Interface swaps in an antibody Fv against acyl carrier protein

The target is acyl carrier protein from Cytophagales: MYVSTTTSPAHSRPSIEQQVFRIISKRKAIRASRVRKTASLARDLRFDTVDVVDIILELERNFSIVIPDEVPLYTVGDFVRYVRDHAAAA

The starting Fv, numbered sequentially along each chain, is: VH: QVQLVQSGAEVKKPGSSVKVSCKASGGTFGRNVINWVRQAPGQGLEWMGGILPSFSLTNYAQKFQGRVTITADKSTSTAYMELSSLRSEDTAVYYCARVGVGLGGPGHAMDVWGQGTTVTVSS VL: QSVLTQPPSASGTPGQRVTISCSGSSSNIGRGGVNWYQQLPGTAPKLLIYDNNKRPSGVPDRFSGSKSGTSASLAISGLQSEDEADYYCAAIDSRTSEPVFGGGIKLTVL

Modelled complex:
């Protein structure tokens, strides 16, 4: 009889969520407490078109992903979900 | 292929308004910024503003703030630019242009341009 | 006056290499990527170079871009008569959050 075990890394690393939050809050120097998954980039965080493009470019660079034009990205949570699903974690 | 097709030339009187349309085809609409850039005769390119339709988010050049309104209709994949209180110095070719983002794309670069709409303001 | 500065004109002969300059500041070229647009007479601008030195599909490799500090350059090797056009550099100005252009440079092929 064999026993299968799963081990997690012993060291704490920033989660994908935390890393995405940092990228978004850095863009406008927004207090981190305002960056929540339900927050709309436009309505709640007041980002302009340049900010949204810069966020997308920085996410692509930091996570080595491609974010296609047709992906609907409205809230911080949308960005977190996309990066989580497509970042090279396998 | 993504294409942007603009409405036809306009002749306007000072003090009136003009509304130029820009229809996107052959690609997605809504997540791409659509910019408006004008070019007066013999002059350079001048950014007026842009819209990110999925966010209903607009950004206007300070020079045009209060005179320009940029909108989009996602159901027809069409962006609009309306310029009010027209003056003779508003005579120009008006371009719409798409910012391609994602897919390792050109960042803030405008990778697809409309054919241009000539607006002539004269009395 | 343009936020980005370009000379008003340049010229070359077929087969030559020409270099077109663009000067900005720490708030635009010094902070972000530079794009180049080609405008043939009577036509809309076309993206030629993005993010300093990248070519979109369909742009010949005789067009190359570079950036140093707050200045950018577009080089055209093997100059051809169809390269006669106006060339614009562009960047985002971080102070205003606006796309800004150079004044354009008319390249004449003699």
């Amino acid at each position: 009889m064999y026993v299968s075990t799963t081990t997690s890394p012993a060291h704490s690393r920033p989660s994908i969520e935390q890393q995405v939050f940092r990228i978004i809050s850095k863009r406008k120097a927004i207090r981190a407490s305002r960056v929540r998954k339900t927050a709309s980039l436009a309505r709640d965080l007041r980002f302009d078109t340049v900010d949204v493009v810069d966020i997308i470019l920085e996410l692509e660079r930091n996570f080595s992903i491609v974010i296609p034009d047709e992906v609907p990205l409205y809230t911080v949570g949308d960005f977190v979900r996309y990066v989580r699903d497509h970042a090279a974690a396998a | 292929q993504v294409q942007l097709v603009q409405s036809g030339a306009e002749v306007k009187k000072p003090g009136s308004s003009v509304k130029v349309s820009c229809k996107a085809s052959g690609g997605t609409f809504g997540r791409n910024v659509i910019n408006w850039v004008r070019q007066a005769p013999g002059q350079g390119l001048e950014w007026m503003g842009g819209i990110l339709p999925s966010f209903s988010l607009t950004n206007y050049a300070q020079k045009f703030q209060g005179r320009v309104t940029i909108t989009a209709d996602k159901s027809t994949s069409t962006a609009y630019m309306e310029l009010s209180s027209l003056r003779s110095e508003d005579t120009a070719v008006y371009y719409c242009a798409r910012v391609g983002v994602g897919l390792g794309g050109p960042g803030h670069a405008m990778d697809v341009w409309g054919q241009g709409t000539t607006v002539t303001v004269s009395s | 006056q343009s936020v980005l500065t370009q000379p008003p004109s340049a010229s070359g002969t077929p087969g030559q290499r020409v270099t077109i300059s663009c000067s900005g500041s720490s708030s635009n070229i010094g902070r972000g990527g530079v794009n180049w647009y080609q405008q043939l007479p009577g036509t809309a601008p076309k993206l030629l170079i993005y993010d300093n030195n990248k070519r979109p599909s369909g742009v010949p490799d005789r067009f190359s871009g570079s950036k140093s500090g707050t200045s950018a350059s577009l080089a055209i090797s093997g100059l051809q008569s169809e390269d006669e056009a106006d060339y614009y550099c562009a960047a985002i100005d971080s102070r205003t959050s606006e796309p800004v252009f150079g004044g354009g440079i008319k390249l004449t092929v003699l």

All structures and binding outcomes here are computed predictions, not measurements.

Step 1 makes heavy-chain N32S+V99I+L103I. Asn32 grazes target Asp69, Val99 has no stable partner, and the Leu103 backbone hydrogen-bonds to target Glu60. The predicted effect on binding is neutral, so the starting Fv remains the working design. None of the new residues holds a contact. Heavy-chain Arg31 trades backbone bonds with target Pro68 and Asp69 for a salt bridge to Glu60, which may balance the losses.

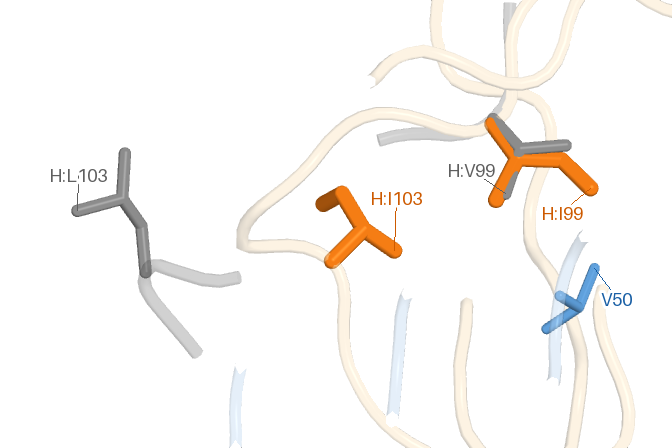
Heavy-chain V99I+L103I near target Val50, with old side chains gray, new ones orange and target residues blue. Throughout, dashed lines are the polar contacts of just the one model drawn; the text follows the consensus of the predictions, so the two can differ.

Step 2 makes heavy-chain N32S+G107Y+H108Y. Asn32 brushes target Asp69 and Gly107 brushes target Val53 and Leu57, while His108 rests on target Val50 and Val53 and hydrogen-bonds to Asp54. If the Fv takes on these swaps, its engagement is expected to be impaired. The variant cannot be placed reliably, but two tyrosines may crowd this helix and forfeit the Asp54 bond.

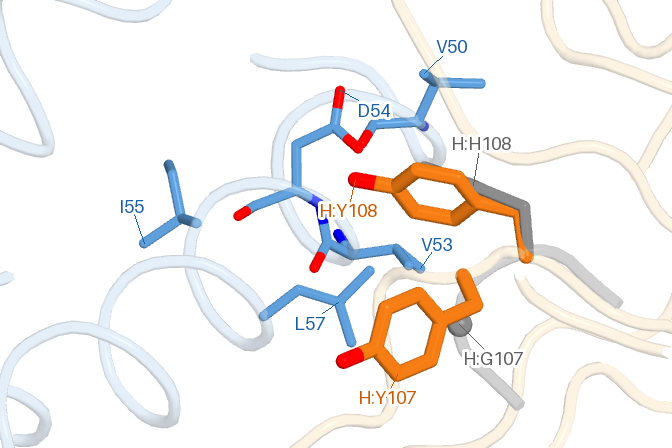
Heavy-chain G107Y+H108Y overlaid on the earlier pose, with target Val50, Val53, Asp54 and Leu57.

Step 3 makes heavy-chain L57K+G102Y+L103W. Leu57, in CDR-H2, lies against target Ala42, Phe47, Asp48 and Thr49; Gly102 skims target Glu60, which the Leu103 backbone bonds. In predicted binding, the advantage goes to the working design by a wide margin. No dependable pose emerges. Lysine may be costly to bury in a partly nonpolar site, and the aromatics may not fit CDR-H3.

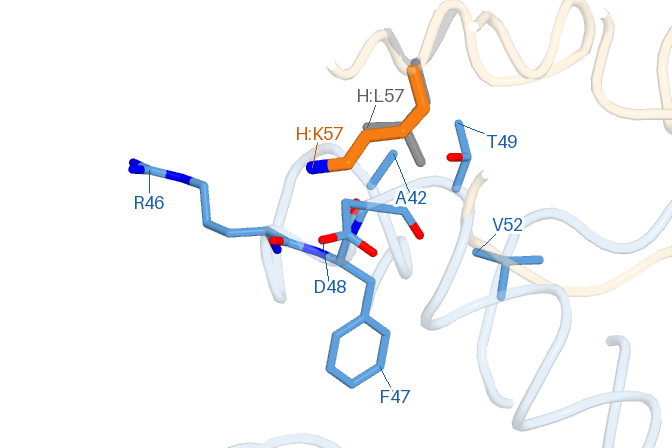
Heavy-chain L57K overlaid on the earlier pose, with target Ala42, Phe47, Asp48 and Thr49.

Step 4 combines heavy-chain V33N+G50N with light-chain S97Y. Val33 sits against target Thr49, Gly50 just reaches it, and Ser97 hydrogen-bonds to target Asp48. With these swaps, the Fv is expected to bind much less tightly. Its placement is uncertain, though the snug region around target Asp48 and Thr49 may not accept this much added bulk and polarity.

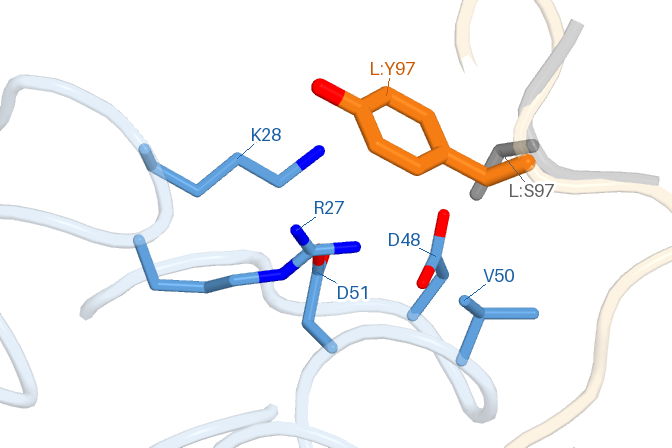
Light-chain S97Y overlaid on the earlier pose, with target Asp48, Val50 and Asp51.

Step 5 makes heavy-chain F55G+G102N+L103V. Phe55 covers target Val52, Leu73 and Tyr74, while Gly102 and the Leu103 backbone meet target Glu60. The computed effect on binding is detrimental. New contacts cannot be assigned, but removing the ring plausibly leaves a hydrophobic patch uncovered.

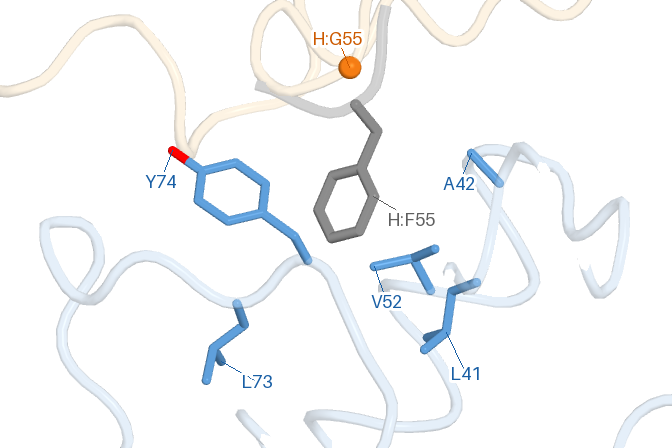
Heavy-chain F55G overlaid on the earlier pose, with target Val52, Leu73 and Tyr74.

Step 6 makes heavy-chain F55V+L103M+H108V, replacing the ring on that patch, the residue bonded to target Glu60 and the histidine bonded to target Asp54. If the Fv adopts this set, its engagement is predicted to be severely impaired. The pose is again unresolved. Valine probably lacks the reach of phenylalanine, and its side chain cannot hydrogen-bond as histidine does.

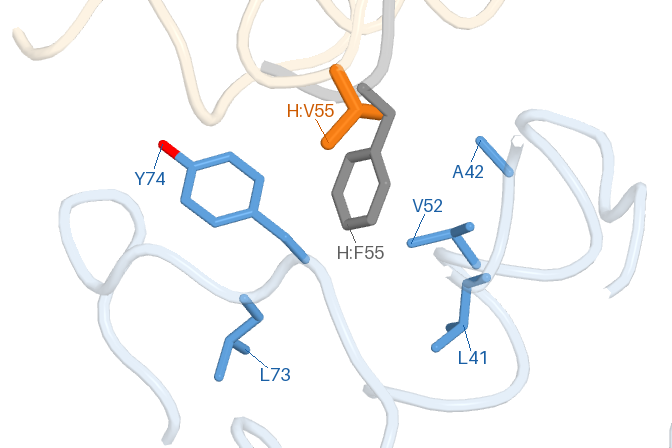
Heavy-chain F55V overlaid on the earlier pose, with target Val52, Leu73 and Tyr74.

Step 7 combines heavy-chain H108R with light-chain I92W+S97H. His108 and Ile92 both lean on target Val50, and His108 and Ser97 bond to target Asp54 and Asp48, respectively. Predicted binding is roughly a tie, and the working design stays. In a shifted pose, Arg108 keeps the Val50 contact and forms salt bridges with target Asp48 and Asp51, while Trp92 and His97 make only glancing contact. The bridges may be offset by that looser fit and by repulsion from nearby target Arg27 and Lys28.

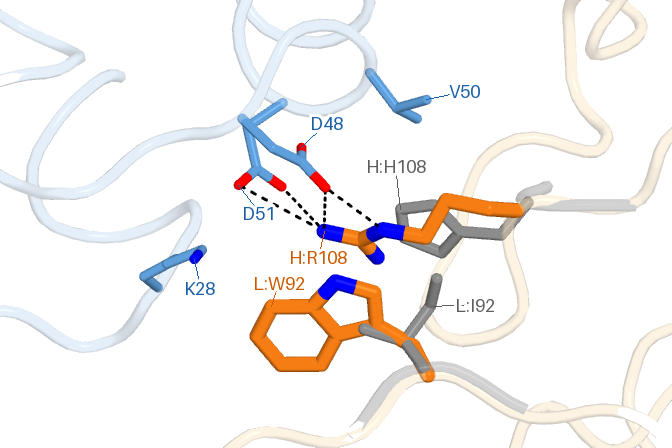
Heavy-chain H108R and light-chain I92W, with target Lys28, Asp48, Val50 and Asp51.

Step 8 makes heavy-chain S54F+G107F+H108I. Ser54 lightly touches target Tyr74, Gly107 skims target Val53 and Leu57, and His108 supplies the bond to target Asp54. With these swaps, the Fv is expected to bind far less tightly. No pose is trustworthy, but isoleucine cannot pair with an aspartate, and the new rings may be too large.

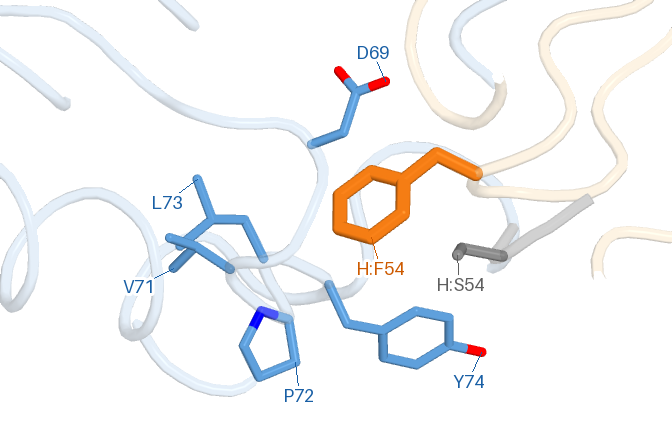
Heavy-chain S54F, with target Pro72, Leu73 and Tyr74.

Step 9 makes heavy-chain V33N+L57R+V101Y. Val33 contacts target Thr49, Leu57 the site around target Ala42 and Phe47, and Val101 target Val53. The modelled effect on binding is strongly detrimental. The geometry is undetermined; these close-packed positions probably prefer aliphatic side chains to polar or charged ones.

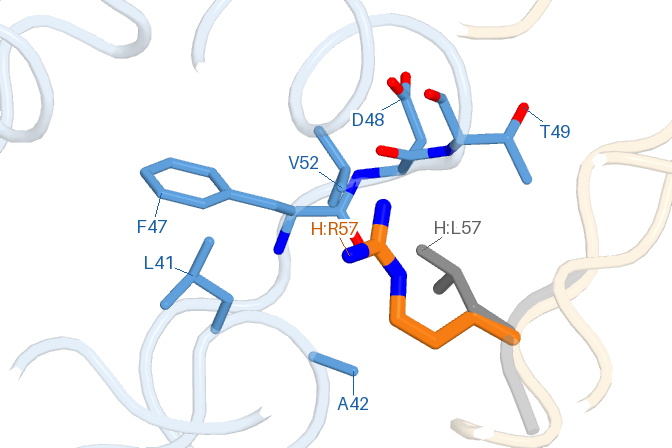
Heavy-chain L57R overlaid on the earlier pose, with target Ala42, Phe47, Asp48 and Thr49.

Step 10 combines heavy-chain I51Y+L57I with light-chain I92V. Ile51 grazes target Thr49, Leu57 lies against target Ala42 and Phe47 through Thr49, and Ile92 contacts target Val50. If the Fv takes on these swaps, its engagement is predicted to be enhanced, and the variant becomes the working design. Ile57 keeps the same partners, Tyr51 stays marginal, Val92 loosens on Val50, and heavy-chain Arg31 leaves target Ile56. The contacts do not explain the gain, although β-branched isoleucine may fit its site better.

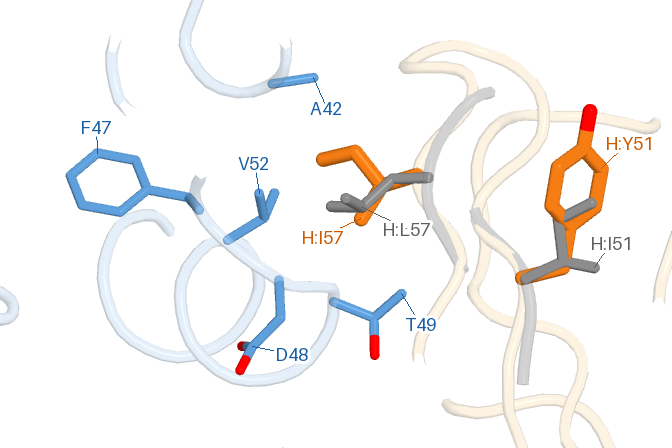
Heavy-chain I51Y+L57I, with target Ala42, Phe47, Asp48 and Thr49.

Step 11 combines heavy-chain R31N+H108Y with light-chain S97I. Arg31 lies against target Asp69 and bonds to its backbone, while His108 and Ser97 bond to target Asp54 and Asp48. The working design holds a large advantage in predicted binding. The variant has no reliable pose, possibly because polar anchors on both sides of the interface are disturbed together.

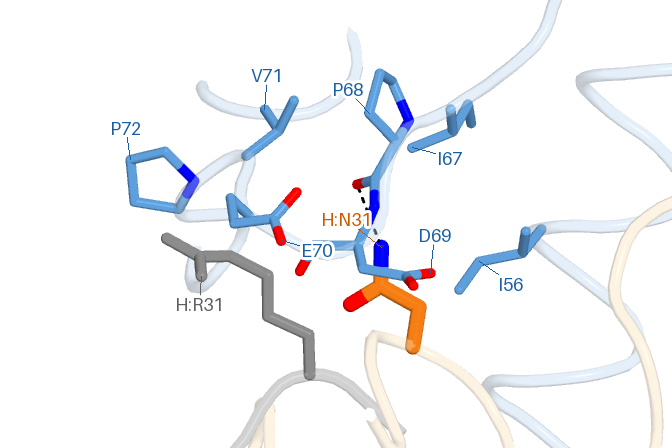
Heavy-chain R31N, with target Ile67, Pro68 and Asp69.

Step 12 makes heavy-chain G100P+V101L+A109G in CDR-H3. Only Val101 steadily touches the target, at Val53 and Ile56. With these swaps, the Fv is expected to bind more tightly, and all are carried forward. Leu101 keeps those partners, and Pro100 and Gly109 make no lasting contact. Heavy-chain Leu103 gains packing against target Arg61, although heavy-chain Phe55 leaves target Tyr74 and heavy-chain Asn59 loses a bond to target Thr49. Leucine may cover the nonpolar helix face more fully, or proline and glycine may reshape the loop.

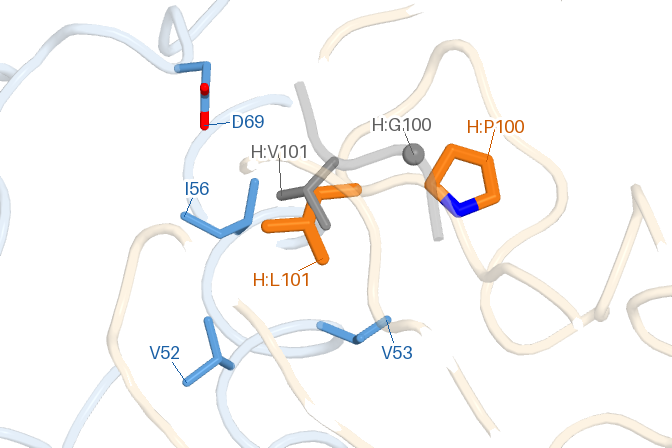
Heavy-chain G100P+V101L, with target Val52, Val53 and Ile56.

Step 13 combines heavy-chain G30E+R31K with light-chain S97R. Gly30 brushes target Asp69, Arg31 salt-bridges to it and bonds to the target backbone at Ile67 and Pro68, and Ser97 bonds to target Asp48. The predicted effect on binding is detrimental. Lys31 bonds to the target backbone at Asp69 and Val71 without a salt bridge, Glu30 finds no partner, and Arg97 bridges to target Asp48 and Asp51. These bridges may not repay losing the guanidinium at position 31 or adding an acid near an acidic loop.

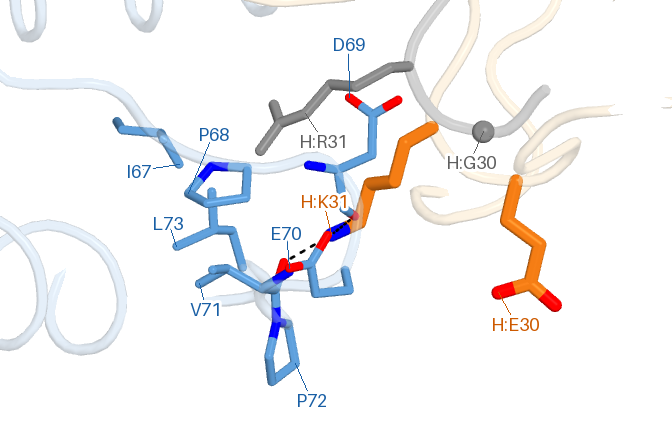
Heavy-chain G30E+R31K, with target Pro68, Asp69, Glu70 and Val71.

Step 14 combines heavy-chain T28S+R31S with light-chain S97A. Thr28 and Arg31 both engage target Asp69, and Ser97 bonds to target Asp48. If the Fv adopts these swaps, its engagement is expected to be greatly impaired. The pose is uncertain, but serine likely falls short of arginine's reach along the loop, and alanine has no hydroxyl to offer.

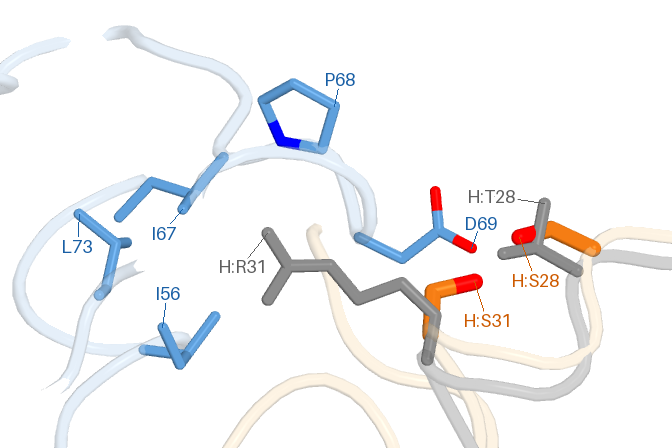
Heavy-chain T28S+R31S, with target Ile67, Pro68 and Asp69.

Step 15 combines heavy-chain R31S+L103G with light-chain S97I. Arg31 grips target Ile67 through Asp69, Leu103 rests on target Glu60 and Arg61, and Ser97 bonds to target Asp48. Computed binding heavily favors the working design. Ser31 still touches Asp69 but cannot salt-bridge, Gly103 makes only backbone bonds, to target Glu60 and Ile67, and Ile97 meets target Asp48 and Val50 without a hydrogen bond. The lost side-chain interactions apparently outweigh gains elsewhere, such as heavy-chain Leu101 reaching target Val52.

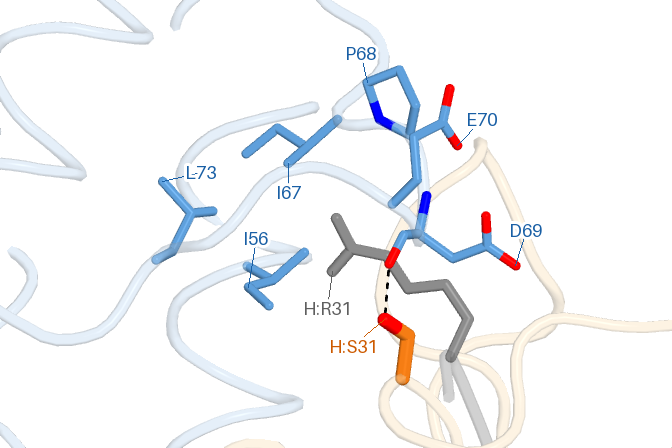
Heavy-chain R31S, with target Ile67, Pro68, Asp69 and Glu70.

Step 16 combines heavy-chain I57L+V99R with light-chain N28F. Ile57 contacts target Ala42, Asp48 and Thr49, Val99 grazes target Val53, and Asn28 has no stable partner. With these swaps, the Fv is expected to bind much less tightly. Leu57 now touches target Ala42 and Val52, Arg99 lies against Val53, and Phe28 stays unengaged. Placing a charge on nonpolar surface and withdrawing from Asp48 and Thr49 may both hurt, despite a new salt bridge from light-chain Arg31 to target Asp51.

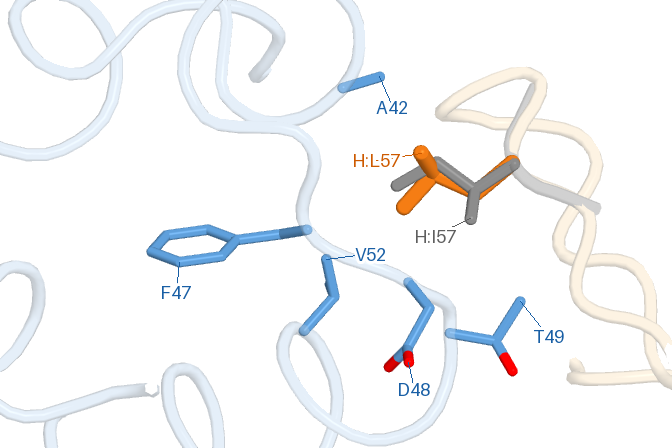
Heavy-chain I57L, with target Ala42, Asp48, Thr49 and Val52.

Step 17 combines heavy-chain Y51I+S56E with light-chain E98D. Tyr51 skims target Thr49, while Ser56 and Glu98 hold no target contact. In predicted binding, the advantage goes to the variant, which becomes the working design. Ile51 and Glu56 only brush target Thr49 and Ala42, respectively, and Asp98 has no steady partner. The benefit may be indirect, since heavy-chain Asn59 switches from packing against Thr49 to hydrogen-bonding with its side chain and backbone. The reversion also suggests that Tyr51 is dispensable.

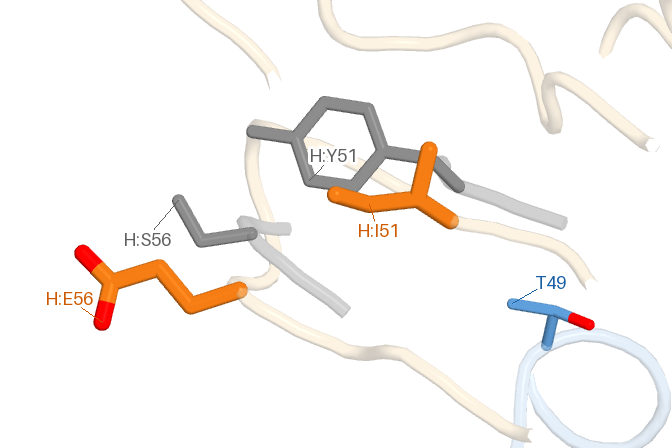
Heavy-chain Y51I+S56E, with target Thr49.

This variant is the best overall, carrying heavy-chain S56E+L57I+G100P+V101L+A109G and light-chain I92V+E98D. It is predicted to bind far better than the starting Fv, with moderate confidence in its modelled interface.

Its sequence is: VH: QVQLVQSGAEVKKPGSSVKVSCKASGGTFGRNVINWVRQAPGQGLEWMGGILPSFEITNYAQKFQGRVTITADKSTSTAYMELSSLRSEDTAVYYCARVPLGLGGPGHGMDVWGQGTTVTVSS VL: QSVLTQPPSASGTPGQRVTISCSGSSSNIGRGGVNWYQQLPGTAPKLLIYDNNKRPSGVPDRFSGSKSGTSASLAISGLQSEDEADYYCAAVDSRTSDPVFGGGIKLTVL

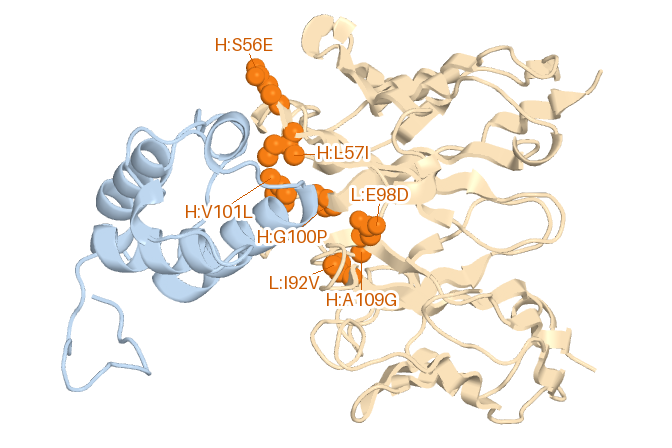
The whole final complex, with the target pale blue, the Fv pale orange and side chains that differ from the start as orange spheres.

The predictions favor a hydrophobic center bordered by polar anchors, although swaps made in groups leave each residue's share an inference. In the heavy chain, aromatic Phe55 covers target Val52, Leu73 and Phe79. Aliphatic heavy-chain residues supply much of the remaining packing: Val33 on target Thr49, Leu52 on target Val52, Ile57 on target Ala42 and Phe47 through Thr49, Leu101 on target Val53 and Ile56, and Leu103 on target Leu57, Glu60 and Arg61. Light-chain Val92 meets target Val50.

The border favors hydrogen-bond donors. Heavy-chain Arg31 reaches the target backbone at Pro68 and Val71, with no salt bridge in the final model. Heavy-chain Thr28, Asn59 and His108 bond to target Asp69, Thr49 and Asp54, respectively, and light-chain Ser97 bonds to target Asp48. The predictions disfavor heavy-chain swap sets that shorten Arg31 or Phe55, put positive charge at 57 or 99, place asparagine at 33, add aromatic bulk at 101 to 103 or 107, or replace His108 with an aliphatic residue or tyrosine. They favor keeping these anchors while making modest aliphatic changes at existing contacts and adjusting the loop positions beside them.